# Designing a minibinder against an HD-GYP domain-containing protein

The target is an HD-GYP domain-containing protein from the Terrabacteria group.

Target sequence: MHEQVENTFFETILALANAMDARDTYTNNHSLRLAYLAEAVCRELHCPEEVIQAVHWAAMLHDIGKIGVPDEILRKPGPLTEEEWSIMRQHPEIGARIVAPIRKLANVAPLIRSHHENFDGSGYPNGLKGEQIPFGARLLAIVDAYGAMTDVRVYRTNRKPAEAIEELRKCSGTQFDPLLVEVFIRILEKDATRPLDPSVLGRFG

Starting binder: SDDDEEREELFDSMRLFRRIFRDPELRDRFDRLLERHRDDDDFDDNSDFFRELMRLFRRAFRGNRAFDRAADRVFDFLDELN

In silico complex, binder last:
């Protein structure tokens, strides 16, 4: 597959991801905030630039697989049945499959696949435990949960940073990697979570 | 060969987008678009494929401003290639 086809397909996927992200607010910065936060953790840990870039794209694309979930499940106003949950739980694998043809994202697909794995092995799709979960996926799980708790888009119980931090601590060692929780909280306390201007949204490189 | 496997993987990935199209007419157009290009020997030069694909998505996401902005960038990219 020629680089031109791959690049065009990548831009197409980014457009779809923006559509999935866009219903919330007058600024479309949820995934970009997640990318910023994940990158900040990576820089604190002195990760190679290759890892930082993989985490950036995993944050931008982590929920792309929800386009494969039927609308009646995705948009259901009440709780999902167990059968509906079995379908919803497919979105990480579907997302990994969507990006699979893009060779420059080969290190991103595993992060998307595993971003709902729990550190204690209770997650999905594969029940990976501890360090079996790719580093970037363990990181993304924390950042995504924090974003969901504090995001204006989620109006139900828009939590303040301090309240979100307490929830992260409660789930440290079960849902979340305890080392990464500690690093992430340190960064939050340095005020690294300020929203980004939508005009700085990344472009395909 | 390896090129055939890569093309099949791409089209398998694209088939996952079918559920975006709730309108049966758009869905049929999407299916025909994929069928028309599945065995296309010149696919790597086929900006027409991606233009039509993006037009289908734009209709499916009518009113979605973030998609429209991103789609405009894809159309601009395609225009520069021609």
């Amino acid at each position: 597959m020629h680089e031109q086809v791959e690049n065009t397909f990548f831009e197409t996927i980014l457009a779809l991801a923006n559509a999935m992200d866009a219903r919330d607010t007058y600024t479309n910065n949820h995934s970009l905030r997640l990318a910023y936060l994940a990158e900040a953790v990576c820089r604190e840990l002195h990760c190679p630039e290759e890892v930082i870039q993989a985490v950036h794209w995993a944050a931008m694309l982590h929920d792309i697989g929800k386009i494969g979930v039927p609308d009646e499940i995705l948009r259901k106003p009440g709780p999902l049945t167990e059968e509906e949950w079995s379908i919803m739980r497919q979105h990480p694998e579907i997302g990994a499959r969507i990006v699979a043809p893009i060779r420059k994202l080969a290190n991103v697909a595993p992060l998307i696949r595993s971003h709902h794995e729990n550190f204690d092995g209770s997650g999905y799709p594969n029940g990976l435990k501890g360090e079996q979960i790719p580093f970037g996926a363990r990181l993304l799980a924390i950042v995504d949960a924090y974003g969901a708790m504090t995001d204006v888009r989620v109006y139900r119980t828009n939590r303040k940073p301090a309240e979100a931090i307490e929830e992260l601590r409660k789930c440290s060692g079960t849902q979340f990697d305890p080392l990464l929780v500690e690093v992430f909280i340190r960064i939050l306390e340095k005020d690294a979570t300020r929203p980004l201007d939508p005009s700085v949204l990344g472009r395909f490189g | 060969s390896d090129d055939d496997e890569e093309r099949e993987e791409l089209f398998d990935s694209m088939r996952l987008f079918r559920r975006i199209f709730r309108d049966p007419e758009l869905r049929d157009r999407f299916d025909r678009l994929l069928e028309r290009h599945r065995d296309d020997d010149d696919f790597d030069d086929n900006s027409d494929f991606f233009r039509e694909l993006m037009r289908l998505f734009r209709r499916a996401f009518r009113g979605n401003r973030a998609f429209d902005r991103a789609a405009d960038r894809v159309f601009d990219f395609l225009d520069e290639l021609n």

All structures and binding effects here are computed, so experiments might show something different.

## 1. S13E+M54F+A66S

Predicted affinity decreases sharply relative to the starting design. In that design, binder S13 hydrogen-bonds to the backbone of target I98 beside P101, binder M54 rests on target T12, and binder A66 is peripheral. The mutant cannot be placed reliably on the target. A long, charged glutamate plausibly fits the serine's niche poorly, but its effect is not isolated.

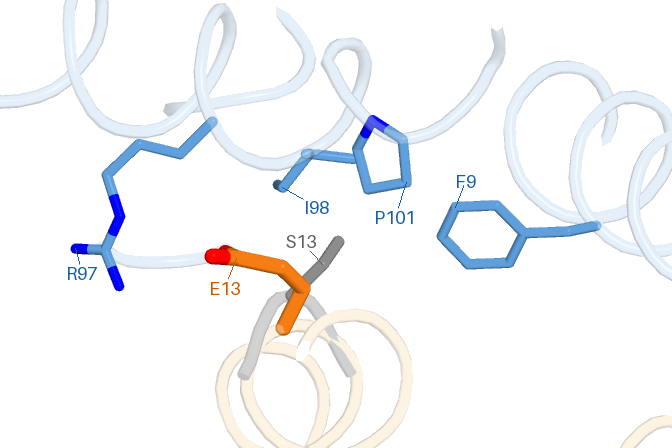
S13E beside target F9, R97, I98 and P101, with the old side chain gray, the new one orange and target residues blue. Here and below, any dashes link polar atoms that lie close in one sampled model; the text counts only contacts that most of the models share.

## 2. L10M+L16S+F50Q+A70K

This mutant is predicted to impair binding severely, and no dependable bound structure emerges. Originally, binder L10 and F50 both touch target F9, binder L16 lies against target R97 and I98, and binder A70 meets target A15. Making positions 16, 50 and 70 polar probably removes much of the nonpolar surface that holds the complex together.

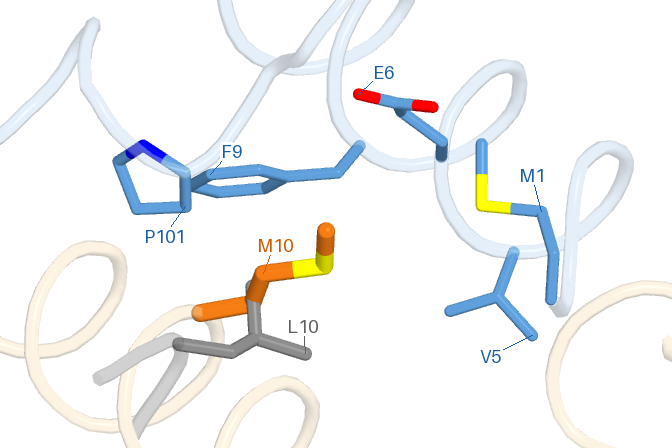
L10M near target M1, V5, E6, F9 and P101.

## 3. E9A+R19P

Computed binding goes up by a large margin, and this mutant becomes the current lead. Both substitutions are in helix 1. Binder E9 lay against target P101, which alanine only grazes, while proline keeps the arginine's contact with target G68. Elsewhere, binder A66 gains target N28 and binder F67 loses target L16.

These contacts do not readily explain the gain. Removing long, charged side chains may lower the cost of shedding water on binding, though either substitution could be responsible.

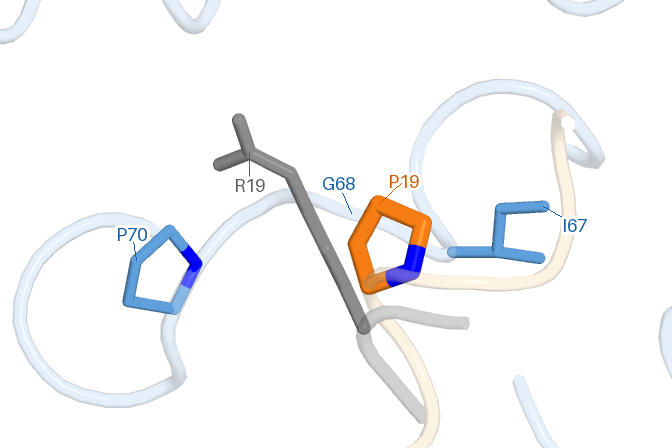
R19P beside target I67, G68 and P70.

## 4. E6Q+S13P+L16Q+A71L

Against the current lead, predicted affinity decreases steeply. Proline has no hydroxyl to replace the hydrogen bond from binder S13 to the target I98 backbone. Glutamine at 16 gives up the leucine's contacts with target I94, R97 and I98. Binder Q6 touches target H2 instead of bonding to the target M1 backbone, and binder L71 finds no lasting partner.

The binder also shifts, taking its I20 and F61 off target L16. Disturbing helix 1 may thus unsettle the wider interface.

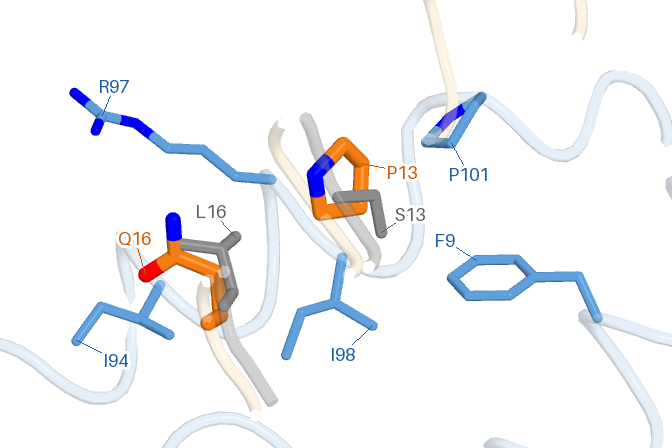
S13P+L16Q with target F9, I94, R97, I98 and P101.

## 5. E6D+L34F+S47E+M54F

Computed binding goes down substantially. The shorter aspartate at binder position 6 loses the hydrogen bond to the target M1 backbone and touches target H2. Binder F54 still meets target T12, although a rigid ring may fit there less well than flexible methionine. Binder positions 34 and 47 make no persistent target contact before or after, so any effect from them is probably indirect.

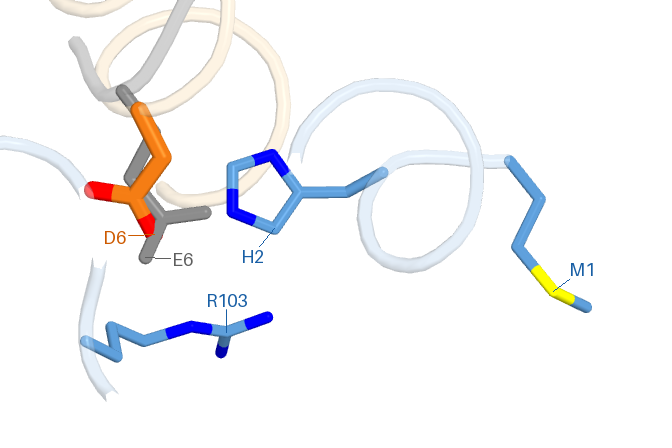
E6D near target M1, H2 and R103.

## 6. F17L+A66G

Predicted affinity is essentially unchanged, so the current lead stays. Leucine at 17 keeps the phenylalanine's contacts with target I13, L16, I67 and I98, losing only F9. Glycine at 66 gives up target N28 and just brushes N18. The hydrophobic patch apparently does not need an aromatic ring, although opposing effects could be cancelling.

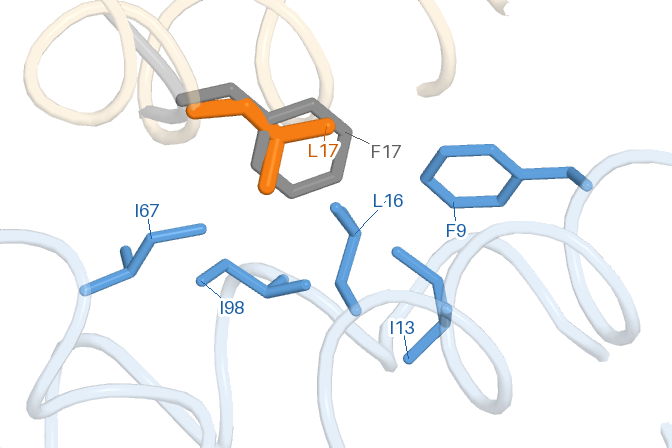
F17L among target F9, I13, L16, I67 and I98.

## 7. I20T+R22W

This pair is predicted to impair binding. Binder I20 spans target L16 and I67, whereas the smaller, more polar threonine reaches only I67. In the adjoining loop, binder R22 forms a salt bridge with target E72 while sitting near the like charge of target R23. Tryptophan removes both interactions and settles on nothing. Lost hydrophobic coverage, the lost salt bridge or both could explain the result.

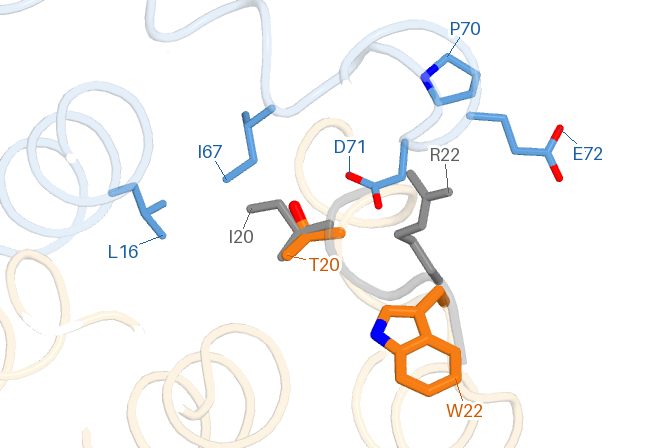
I20T+R22W with target L16, I67, P70, D71 and E72.

## 8. L16F+F17I+F50Y+F67L

Predicted affinity decreases greatly. Binder I17 retains only target I98 from the broad patch that phenylalanine covered. Binder F16 loses target I98, binder Y50 loses target V5, and binder L67 loses target A15. The hydrogen bond from binder S13 also disappears, and a new one from binder D3 to target H2 evidently does not compensate. The new side chains are all largely hydrophobic, which suggests that shape matters too.

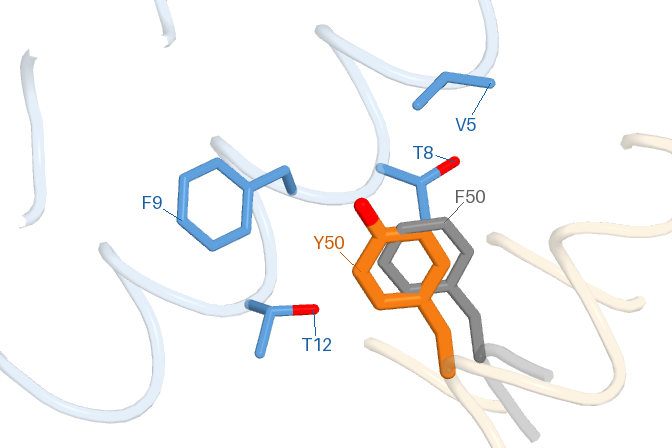
F50Y beside target V5, T8, F9 and T12.

## 9. E6N+I20F+A70R

Computed binding goes down sharply. Binder R70 gains a salt bridge to target E11 and a contact with target L14. However, binder F20 misses target L16, and binder N6 trades the bond to the target M1 backbone for one to target E6. A new salt bridge does not guarantee a net gain when other contacts are lost.

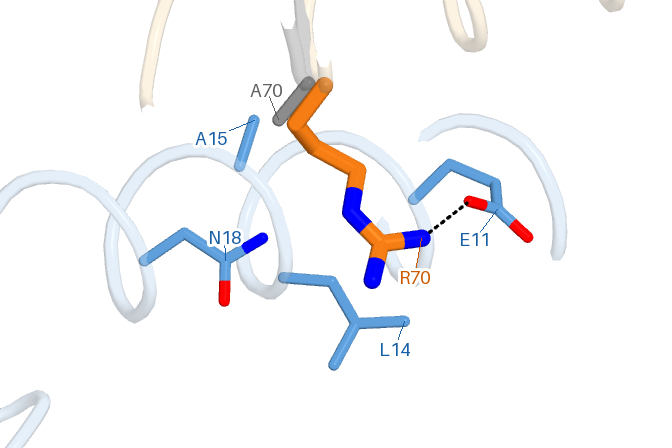
A70R near target E11, L14, A15 and N18.

## 10. L16F+P19V

These substitutions are predicted to impair binding strongly. Their direct contacts hardly explain why: binder F16 still meets target I94, R97 and I98, and binder V19 still meets target G68. Elsewhere, binder I20 loses target L16, binder F67 gains it, and binder A66 leaves target N28. The bulkier ring or the loss of proline's backbone constraint may alter how helix 1 sits.

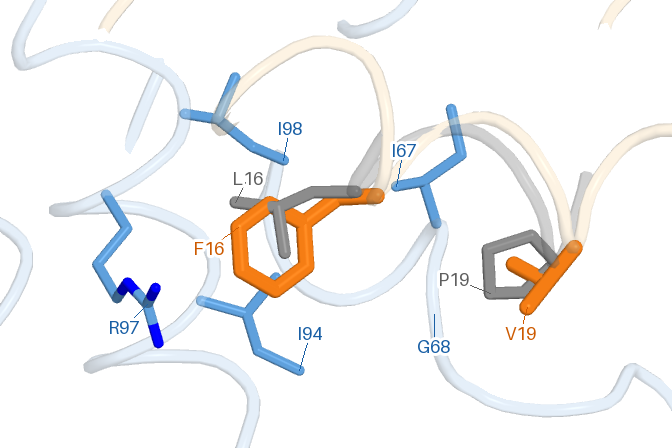
L16F+P19V with target I67, G68, I94, R97 and I98.

## 11. A66G+F77R

Computed binding holds about level, and neither substitution is carried forward here. Binder F77 has no stable target contact in the current lead, whereas arginine reaches target N7 and T8 and forms a salt bridge with target E11. Glycine again thins the contacts with target N18 and N28, possibly offsetting a benefit from the arginine.

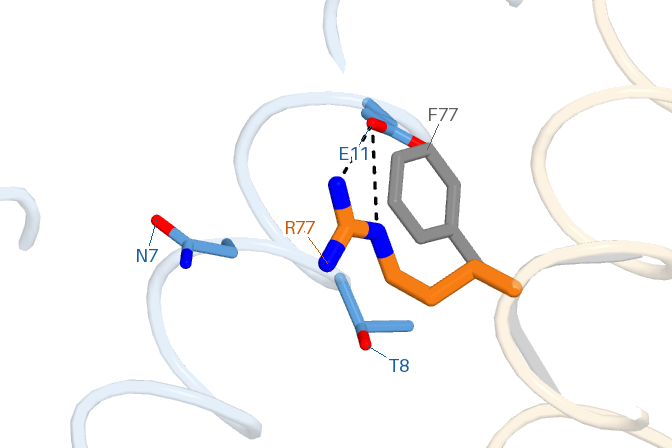
F77R beside target N7, T8 and E11.

## 12. M14F+L16F

Predicted affinity decreases. Both rings keep their predecessors' partners: target F9 for position 14, and target I94, R97 and I98 for position 16. Binder S13 gains a hydrogen bond to the target R97 backbone, but binder F17 loses target I98 and binder A66 loses target N28. Crowding along helix 1 is a plausible cause.

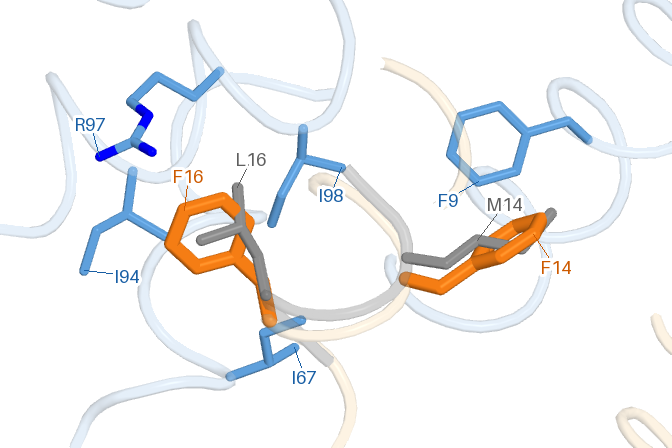
M14F+L16F with target F9, I67, I94, R97 and I98.

## 13. F17L+N46A+F77R

Predicted affinity increases, and all three substitutions enter the current lead. Binder L17 covers target I13, L16, I67 and I98, while binder R77 lies along target T8 and pairs with target E11. Alanine at 46 only skims target V5, which asparagine touched more fully.

F17L and F77R each made little difference when paired with A66G. Keeping A66 may let their benefits show, but their combination or the helix-favoring N46A could also account for the gain.

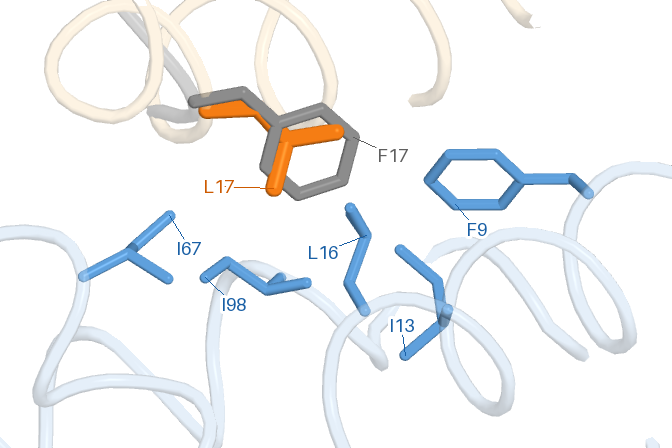
F17L surrounded by target F9, I13, L16, I67 and I98.

## 14. M14L+S47V+F61L+A70S

This mutant is predicted to improve binding and becomes the current lead. Binder S70 keeps the alanine's contact with target A15 and adds a hydrogen bond to target N18, a sensible use of a small polar side chain. Binder L14 takes over the methionine's contact with target F9. Binder L61 draws back from target L16 and A19, and binder V47 stays off the target. The hydrogen bond is an attractive explanation, but no mutant isolates it.

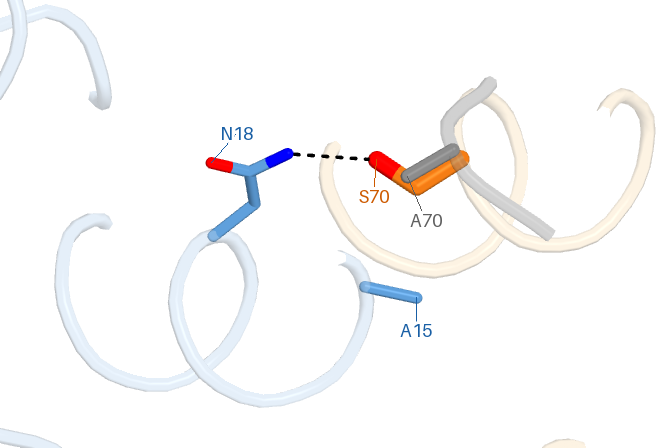
A70S beside target A15 and N18.

## 15. F43P+R69N

Predicted affinity stays about the same, and the current lead is retained. Proline abandons the contacts of binder F43 with target Q4 and V5, and asparagine loses the faint contact of binder R69 with target N28. These peripheral interactions seem to contribute little.

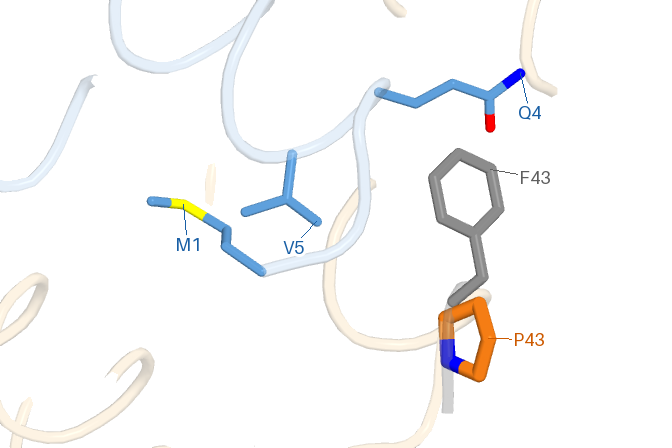
F43P near target M1, Q4 and V5.

## 16. A9R+L17F+R69D+V74F

Computed binding goes down. Phenylalanine at 17 regains target F9 but loses target I13. Binder F74 spreads over target T8, E11 and T12, where valine touched only E11. Binder R9 grazes target P101 as alanine did, and binder D69 is out of steady reach of the target. The contacts identify no clear cause, though the added rings may fit less comfortably than the smaller side chains.

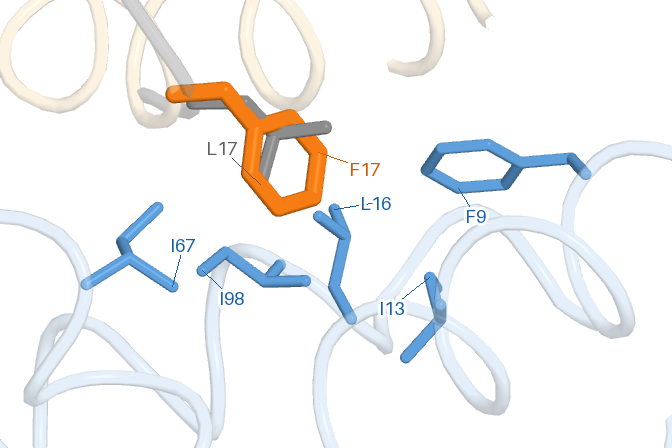
L17F among target F9, I13, L16, I67 and I98.

## What this target wants from a binder

The best design is mutant 14, which carries E9A+M14L+F17L+R19P+N46A+S47V+F61L+A70S+F77R. Its predicted binding is far better than that of the start, and its interface is modelled with confidence.

Final binder: SDDDEEREALFDSLRLLRPIFRDPELRDRFDRLLERHRDDDDFDDAVDFFRELMRLFRRALRGNRAFDRSADRVFDRLDELN

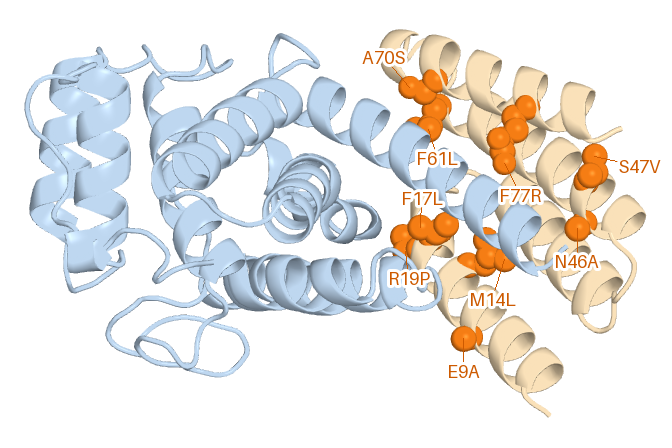
The final complex, with the target pale blue, the binder pale orange and side chains that differ from the start as orange spheres.

The predictions favor a closely fitted hydrophobic face over target F9, I13, L16, I67 and I98. Binder helix 1 supplies aliphatic L10, L14, L16, L17 and I20. Binder F50, M54, F57 and F67 extend the coverage along the target helix from V5 to A19. The uncharged binder pair A9 and P19 brings the largest predicted gain.

Around that face, the favored polar residues are small where the fit is close: binder S13 bonds to the target I98 backbone, and binder S70 to target N18. Longer charged side chains suit the edges, with binder R77 reaching target E11 and binder E6 reaching target R103.

The predictions disfavor mutants that replace binder E6, S13, L16 or I20, put polar groups at position 50, or add rings at 14, 16, 20 or 54. Those substitutions always come with others, so they are best treated as warning signs rather than individual verdicts.